Designing a minibinder against lumazine synthase

A proline on a helix is the landmark of this site on 6,7-dimethyl-8-ribityllumazine synthase from Pseudomonadota, an enzyme of riboflavin biosynthesis. Its ring offers a small nonpolar surface among charged and aromatic neighbours.

Target sequence: MYNIAIVTSQFNEPVTHKLTAGAKDFFNQVSEKINVSDYFKVPGAVELPLFCSRLAKTKKYDAILMLGAVIYGETDHYDYVCQQVSYGCQQVALKYDIPVIFGILTCQTAELAFARVGGEKGNKGFSCAKALIETLDELALIE

Starting binder, 64 residues: DDDDDDKKREPIFVQEIIDDDGNITIWIVVKYYDKDGKPYYYNYEFRYDADTGKWEFSVKPFGH

Predicted starting complex, target first:
Amino acid sequence: MYNIAIVTSQFNEPVTHKLTAGAKDFFNQVSEKINVSDYFKVPGAVELPLFCSRLAKTKKYDAILMLGAVIYGETDHYDYVCQQVSYGCQQVALKYDIPVIFGILTCQTAELAFARVGGEKGNKGFSCAKALIETLDELALIE
Amino acid sequence: DDDDDDKKREPIFVQEIIDDDGNITIWIVVKYYDKDGKPYYYNYEFRYDADTGKWEFSVKPFGH
């Protein structure tokens, strides 16, 4: 039914691998709703908006799931990266009129990021995949 | 391991992944502190290629 692209940044791979696994777990639970699920990788979170823009431009996909992890480090550019990817995600969604789900963890510590990918706070990849499908279902009611 | 001689390193995450083809990935994320007390991290990555029978080792920054 739905064609979905999943794009995962590889920086902080121990976290982002778990985000992708969580998303796969949810999509497997609703496999009857999915026609195509295509998985892509980019080096870092800053590459996500451009790559997803190119995917949206193909018109092959009903929605895109952006997965990544940005952890506050020794540099001031953490804020710039977070702003850049969140703004870029929104811009792709509005330009191509499809859901682009922001599944990018922005955390102050590595431990906080690991807590969000199958630790005591569940898996952010799973919950974002669920939100993607729920958004598509609601948008279908408008048409 | 976190025995008595591990106080210089603070492992915060360890995972082993074995895929259907027998390839293995091991990640060990270790937390360090700079001279100002700020944390930084490295991911120690070990990959086994089942086709070649070889292990590869890499050290990648984590948390940038």

That proline is the target's Pro14, and the starting binder surrounds it with Phe13, Trp27, Val29 and Asn43 from its strands and Phe62 from its tail loop. All structures and binding outcomes here are computed, and none is measured. Each variant makes substitutions in the best binder so far, called the working design, and is compared with it.

What does Q15E do on the binder's first strand?

Result: The predicted effect is positive, and the substitution is kept. Gln15 only grazes the target's Lys18, whereas Glu15 forms a salt bridge with it and a hydrogen bond to target His17. Glutamate has the same reach as glutamine, so the gain probably comes from its complementary charge.

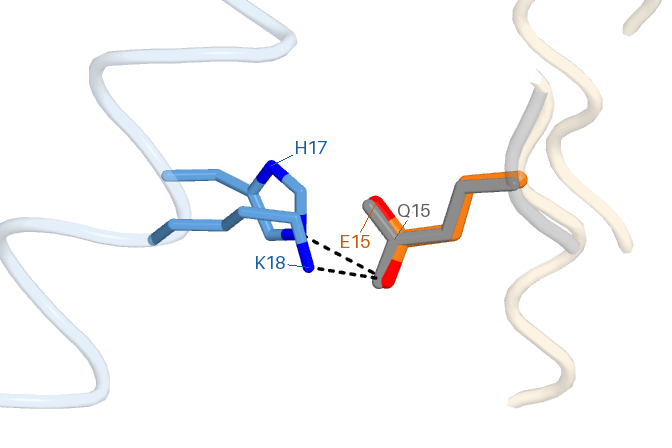
Q15E, with the old side chain in gray, the new one in orange, and target His17 and Lys18 in blue. The close-ups each come from a single predicted structure, whose polar contacts are dashed; the description keeps to bonds found in a majority of the models.

How does N43Q fare on the third strand?

Result: It scores about level with the working design and is not kept. Both amides rest against target Pro14, so the extra length seems to add nothing.

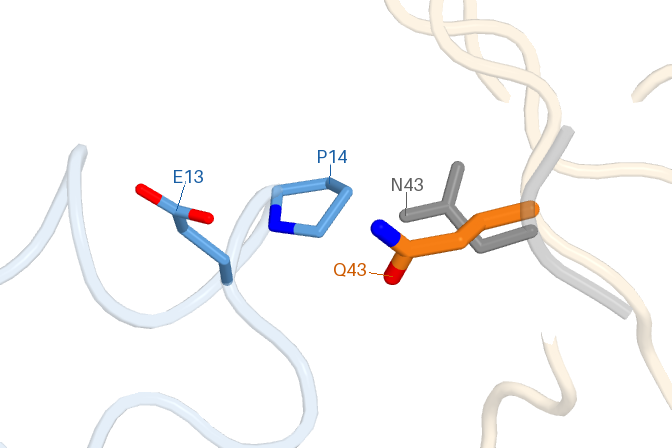
N43Q beside target Glu13 and Pro14.

What follows from F13S+F62L, on the first strand and tail?

Result: The variant scores far below the working design, with no reliable pose. Phe13 had covered target Pro14, Lys18 and Phe114, while Phe62 lay against a target patch including Pro14, Val15, Ile71 and Phe114. Lost nonpolar packing at position 13 is a plausible cause, though this variant cannot separate the two substitutions.

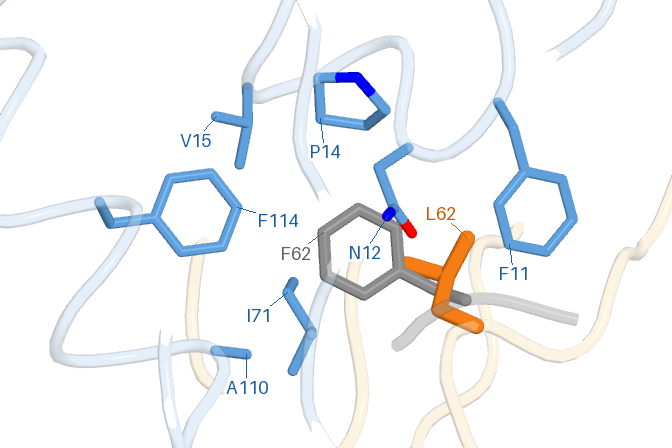
F62L laid onto the earlier pose, near target Pro14, Val15, Ile71 and Phe114.

What about W27H on the second strand?

Result: The predicted effect is negative, so Trp27 stays. Tryptophan spans target Glu13, Pro14 and His17, but histidine reaches only Pro14. The smaller, more polar ring apparently covers too little of the helix.

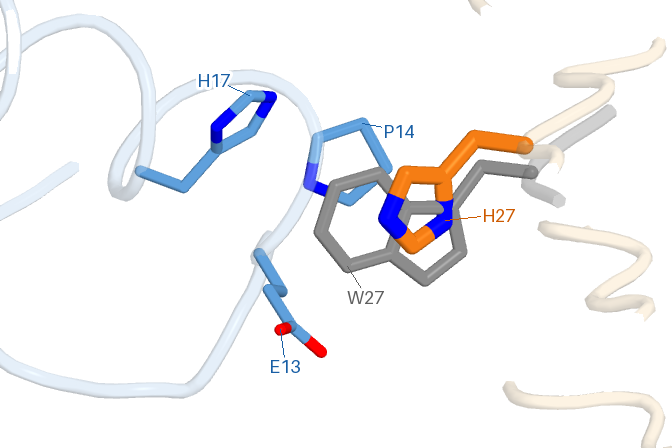
W27H facing target Glu13, Pro14 and His17.

How does the tail respond to F62L+H64P?

Result: This pair scores above the working design and is carried forward. Leu62 keeps only target Asn12 and Ile71 from the phenylalanine's patch. His64 had touched target Phe11 and made backbone hydrogen bonds to Asn12 and Ile71; Pro64 instead sits against target His77 and Tyr78. Binder Gly63 now bonds to the backbone of target Ile71, and binder Tyr41 gains contact with target Thr109. The rearranged, perhaps stiffer tail may fit better, but neither substitution can be credited alone.

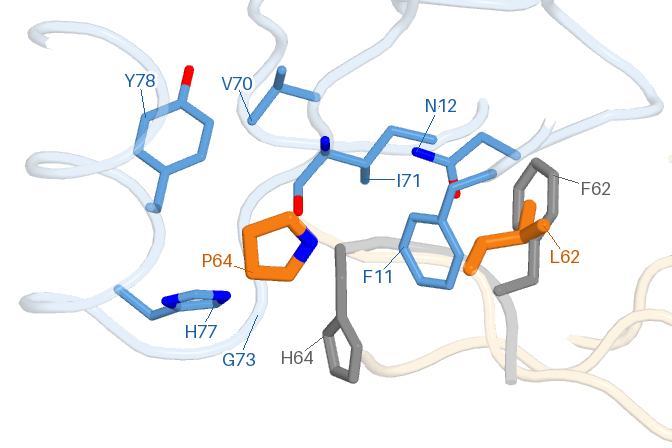
F62L+H64P among target Phe11, Asn12, Ile71, His77 and Tyr78.

And what does L62H+P64D do at those same positions?

Result: The predicted effect is strongly negative, and the binder cannot be placed with confidence. Polar side chains may be poor replacements for Leu62 against target Ile71 and for Pro64 against the rings of target His77 and Tyr78.

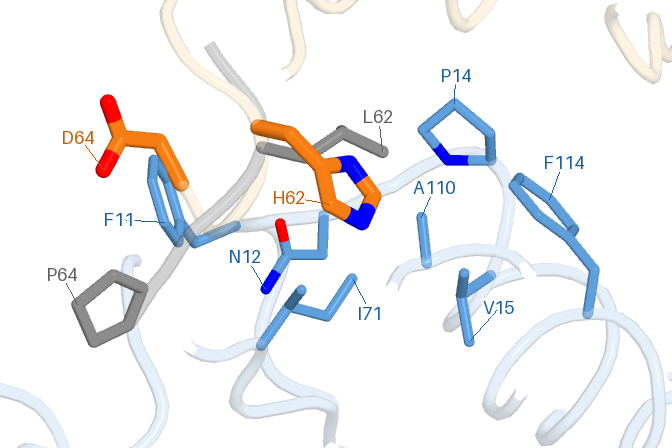
L62H+P64D laid onto the earlier pose, near target Phe11, Asn12 and Ile71.

Back on the first strand, what comes of E15L?

Result: It scores far below the working design and yields no dependable pose. Leucine can form neither the salt bridge to target Lys18 nor the hydrogen bond to His17, suggesting that these polar links help anchor the binder.

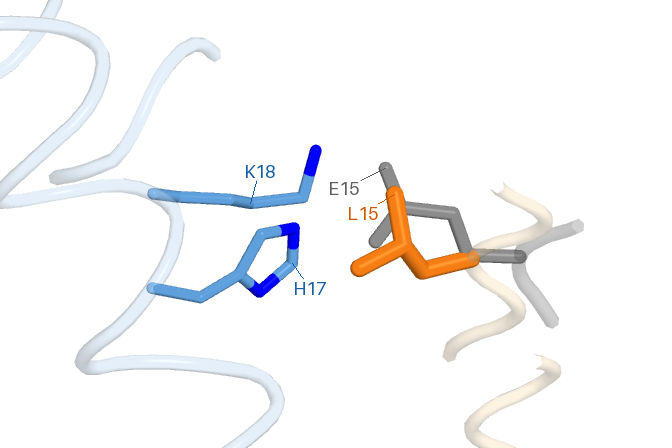
E15L laid onto the earlier pose, beside target His17 and Lys18.

How does F13D+E15L+W27M+P64G compare?

Result: The predicted effect is large and negative. Asp13 gains a salt bridge to target Lys18 but loses Pro14, and Leu15 merely leans on target His17 and Lys18. Met27 loses target His17, while Gly64 trades target His77 and Tyr78 for a backbone bond to Ile71. The new contacts seem not to repay those lost, though no single substitution can be blamed.

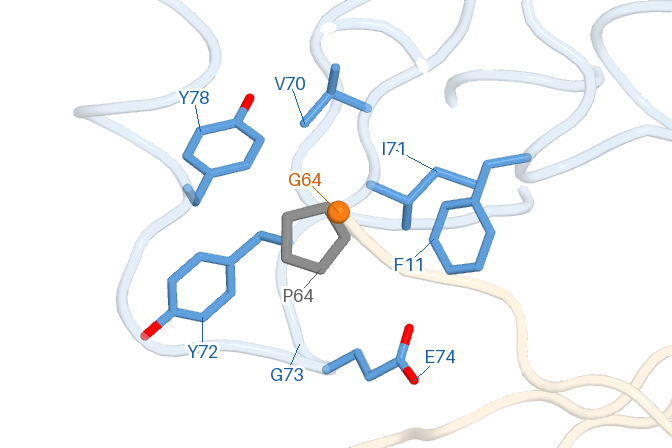
P64G near target Phe11, Ile71 and Tyr78.

What happens with I12V+E15D+R47L+P64R?

Result: The variant scores far below the working design. The shorter Val12 loses target Phe114, and Asp15 keeps the bridge to target Lys18 but misses His17. Leu47 gives up the salt bridge to target Glu13, and Arg64 touches target Phe11 instead of His77 and Tyr78. Several losses probably add up.

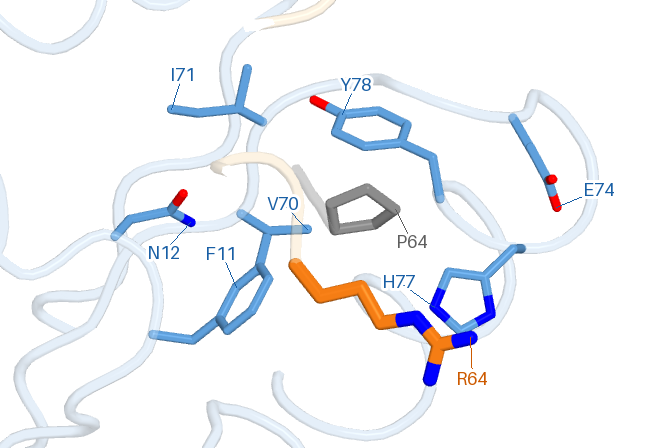
P64R with target Phe11, His77 and Tyr78.

On the third strand, what is the effect of Y41R+R47K?

Result: The predicted effect is sharply negative, leaving the pose uncertain. Tyr41 had lain against target Ile71, Thr109 and Ala110, hydrogen bonding to Glu111 and the Ala110 backbone. Lysine preserves the charge that Arg47 offered target Glu13, so losing the tyrosine is the likelier cause, although it is not tested alone.

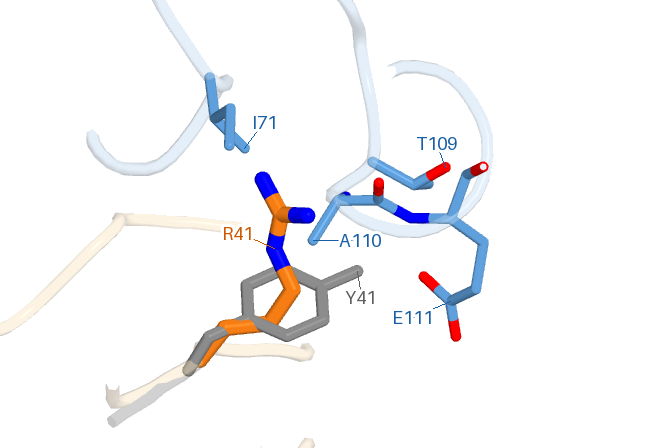
Y41R laid onto the earlier pose, with target Ile71, Thr109, Ala110 and Glu111.

Where does I12D+G63I land?

Result: It scores far below the working design, without a trustworthy pose. Ile12 had packed against target Glu111 and Phe114, where aspartate could be repelled by the glutamate. Gly63 had bonded through its backbone to target Asn12 and Ile71, an arrangement that a branched side chain might obstruct.

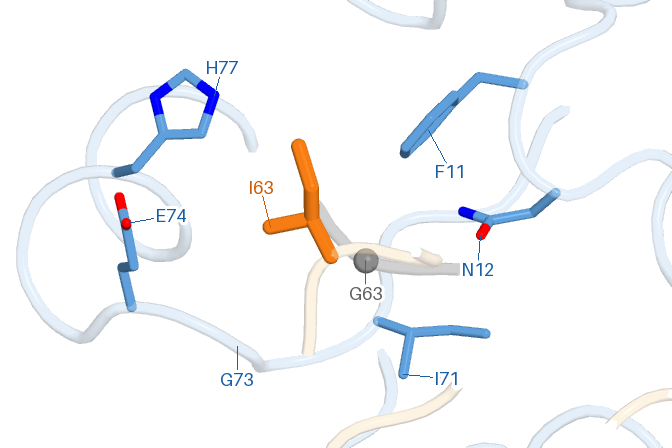
G63I laid onto the earlier pose, near target Phe11, Asn12 and Ile71.

What does P39I do on the third strand?

Result: The predicted effect is about neutral, and Pro39 stays. Proline has no consistent contact and isoleucine only brushes target Gly73, so this position appears peripheral.

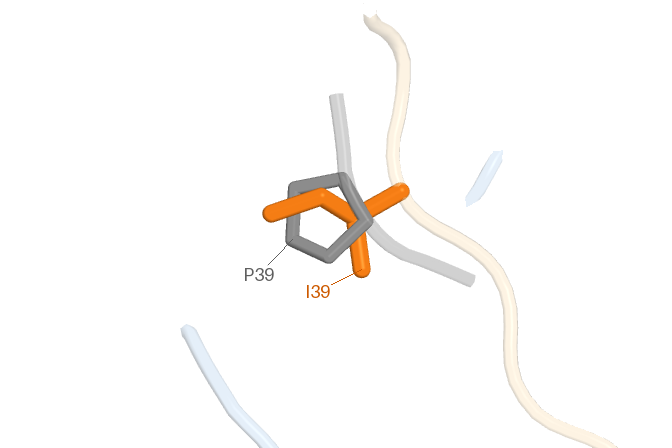
P39I, with no target residue close enough to draw.

What follows from I17T+W27L+Y41I+G63Q, spread over three strands and the tail?

Result: The predicted effect is strongly negative, and the binder's placement is unreliable. Ile17 had rested on target His17, and Trp27 had spanned target Glu13, Pro14 and His17, so their smaller replacements may cover less of that helix. Ile41 lacks the hydroxyl that Tyr41 can offer target Ala110 and Glu111, and Gln63 adds bulk where glycine bonded to target Asn12 and Ile71. Any of these could contribute.

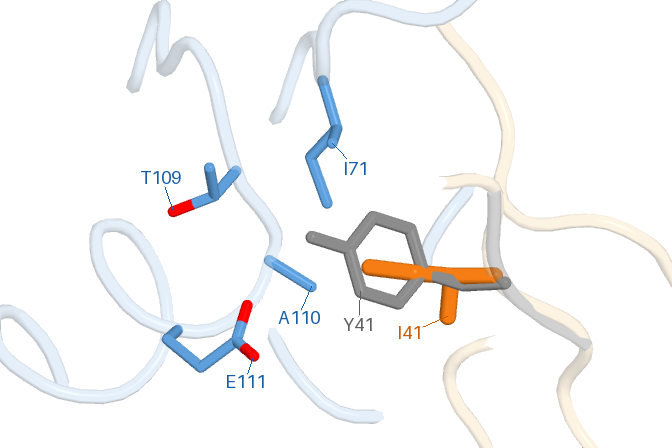
Y41I laid onto the earlier pose, with target Ile71, Thr109, Ala110 and Glu111.

How does K38R fare on the third strand?

Result: It scores about the same as the working design and is not adopted. Lys38 skims target Tyr72, while Arg38 finds no lasting partner, so that faint contact seems to matter little.

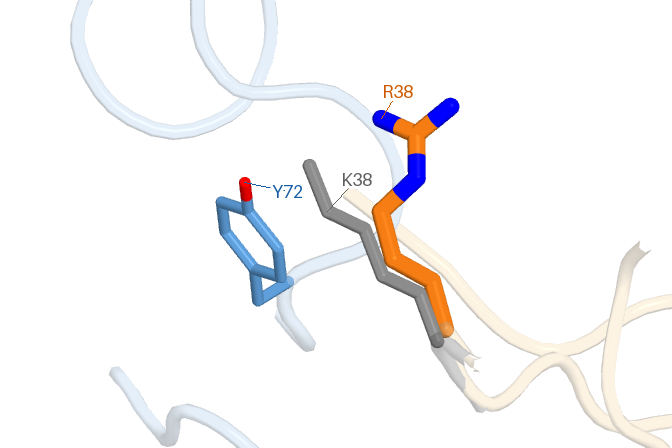
K38R with target Tyr72.

What comes of D1N+W27F+K38R+E45D?

Result: The predicted effect is positive, and this becomes the working design. Phe27 covers target Glu13, Pro14 and His17 as tryptophan did, and binder Leu62 gains contact with Pro14. Asp45 still puts a negative charge near target Glu13, while Asn1 and Arg38 make no stable contact. The contacts do not clearly explain the gain or say which substitution supplies it.

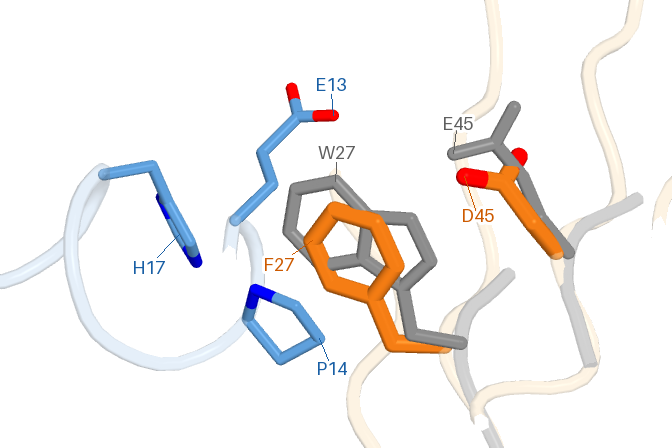
W27F+E45D beside target Glu13, Pro14 and His17.

How does the binder respond to I12K+E15L+V29W+L62T?

Result: The variant scores far below the working design, and no convincing pose emerges. E15L alone was already very costly. In addition, tryptophan may crowd the space where Val29 meets target Pro14 and Phe114, while polar side chains replace Ile12 against target Phe114 and Leu62 against target Ile71.

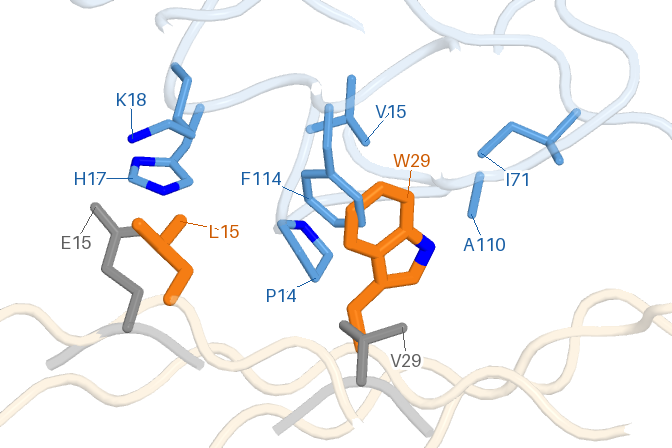
E15L+V29W laid onto the earlier pose, near target Pro14, His17, Lys18 and Phe114.

The best design overall is the one produced by D1N+W27F+K38R+E45D, which also carries Q15E and F62L+H64P. It scores far above the start, and its interface is predicted with confidence.

Final sequence: NDDDDDKKREPIFVEEIIDDDGNITIFIVVKYYDKDGRPYYYNYDFRYDADTGKWEFSVKPLGP

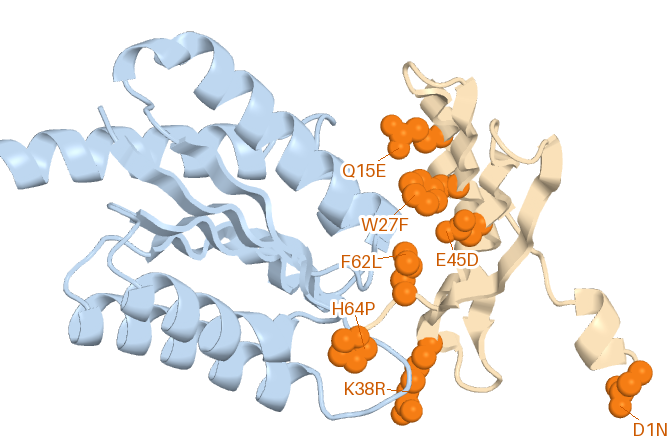
The final complex, with the target in pale blue, the binder in pale orange, and side chains that differ from the start as orange spheres.

The predictions favor a binder that covers target Pro14 and Phe114 with nonpolar side chains, here Ile12, Phe13 and Val29. Position 27 suits a nonpolar aromatic ring spanning target Glu13, Pro14 and His17. The clearest single preference is glutamate at 15, which reaches both His17 and Lys18 of the target. The best design also retains Tyr41 against target Ala110 and Glu111, Lys31 paired with Glu111, and Arg47 paired with Glu13, though none is tested alone.

In the tail, the predictions favor Leu62 against target Ile71, Gly63 for backbone hydrogen bonds, and Pro64 against target His77 and Tyr78. Binder positions 38 and 39 appear tolerant. The changes to avoid are leucine at 15, histidine at 27, and combinations that make the nonpolar contacts polar, remove Tyr41, or add bulk at 29 or 63.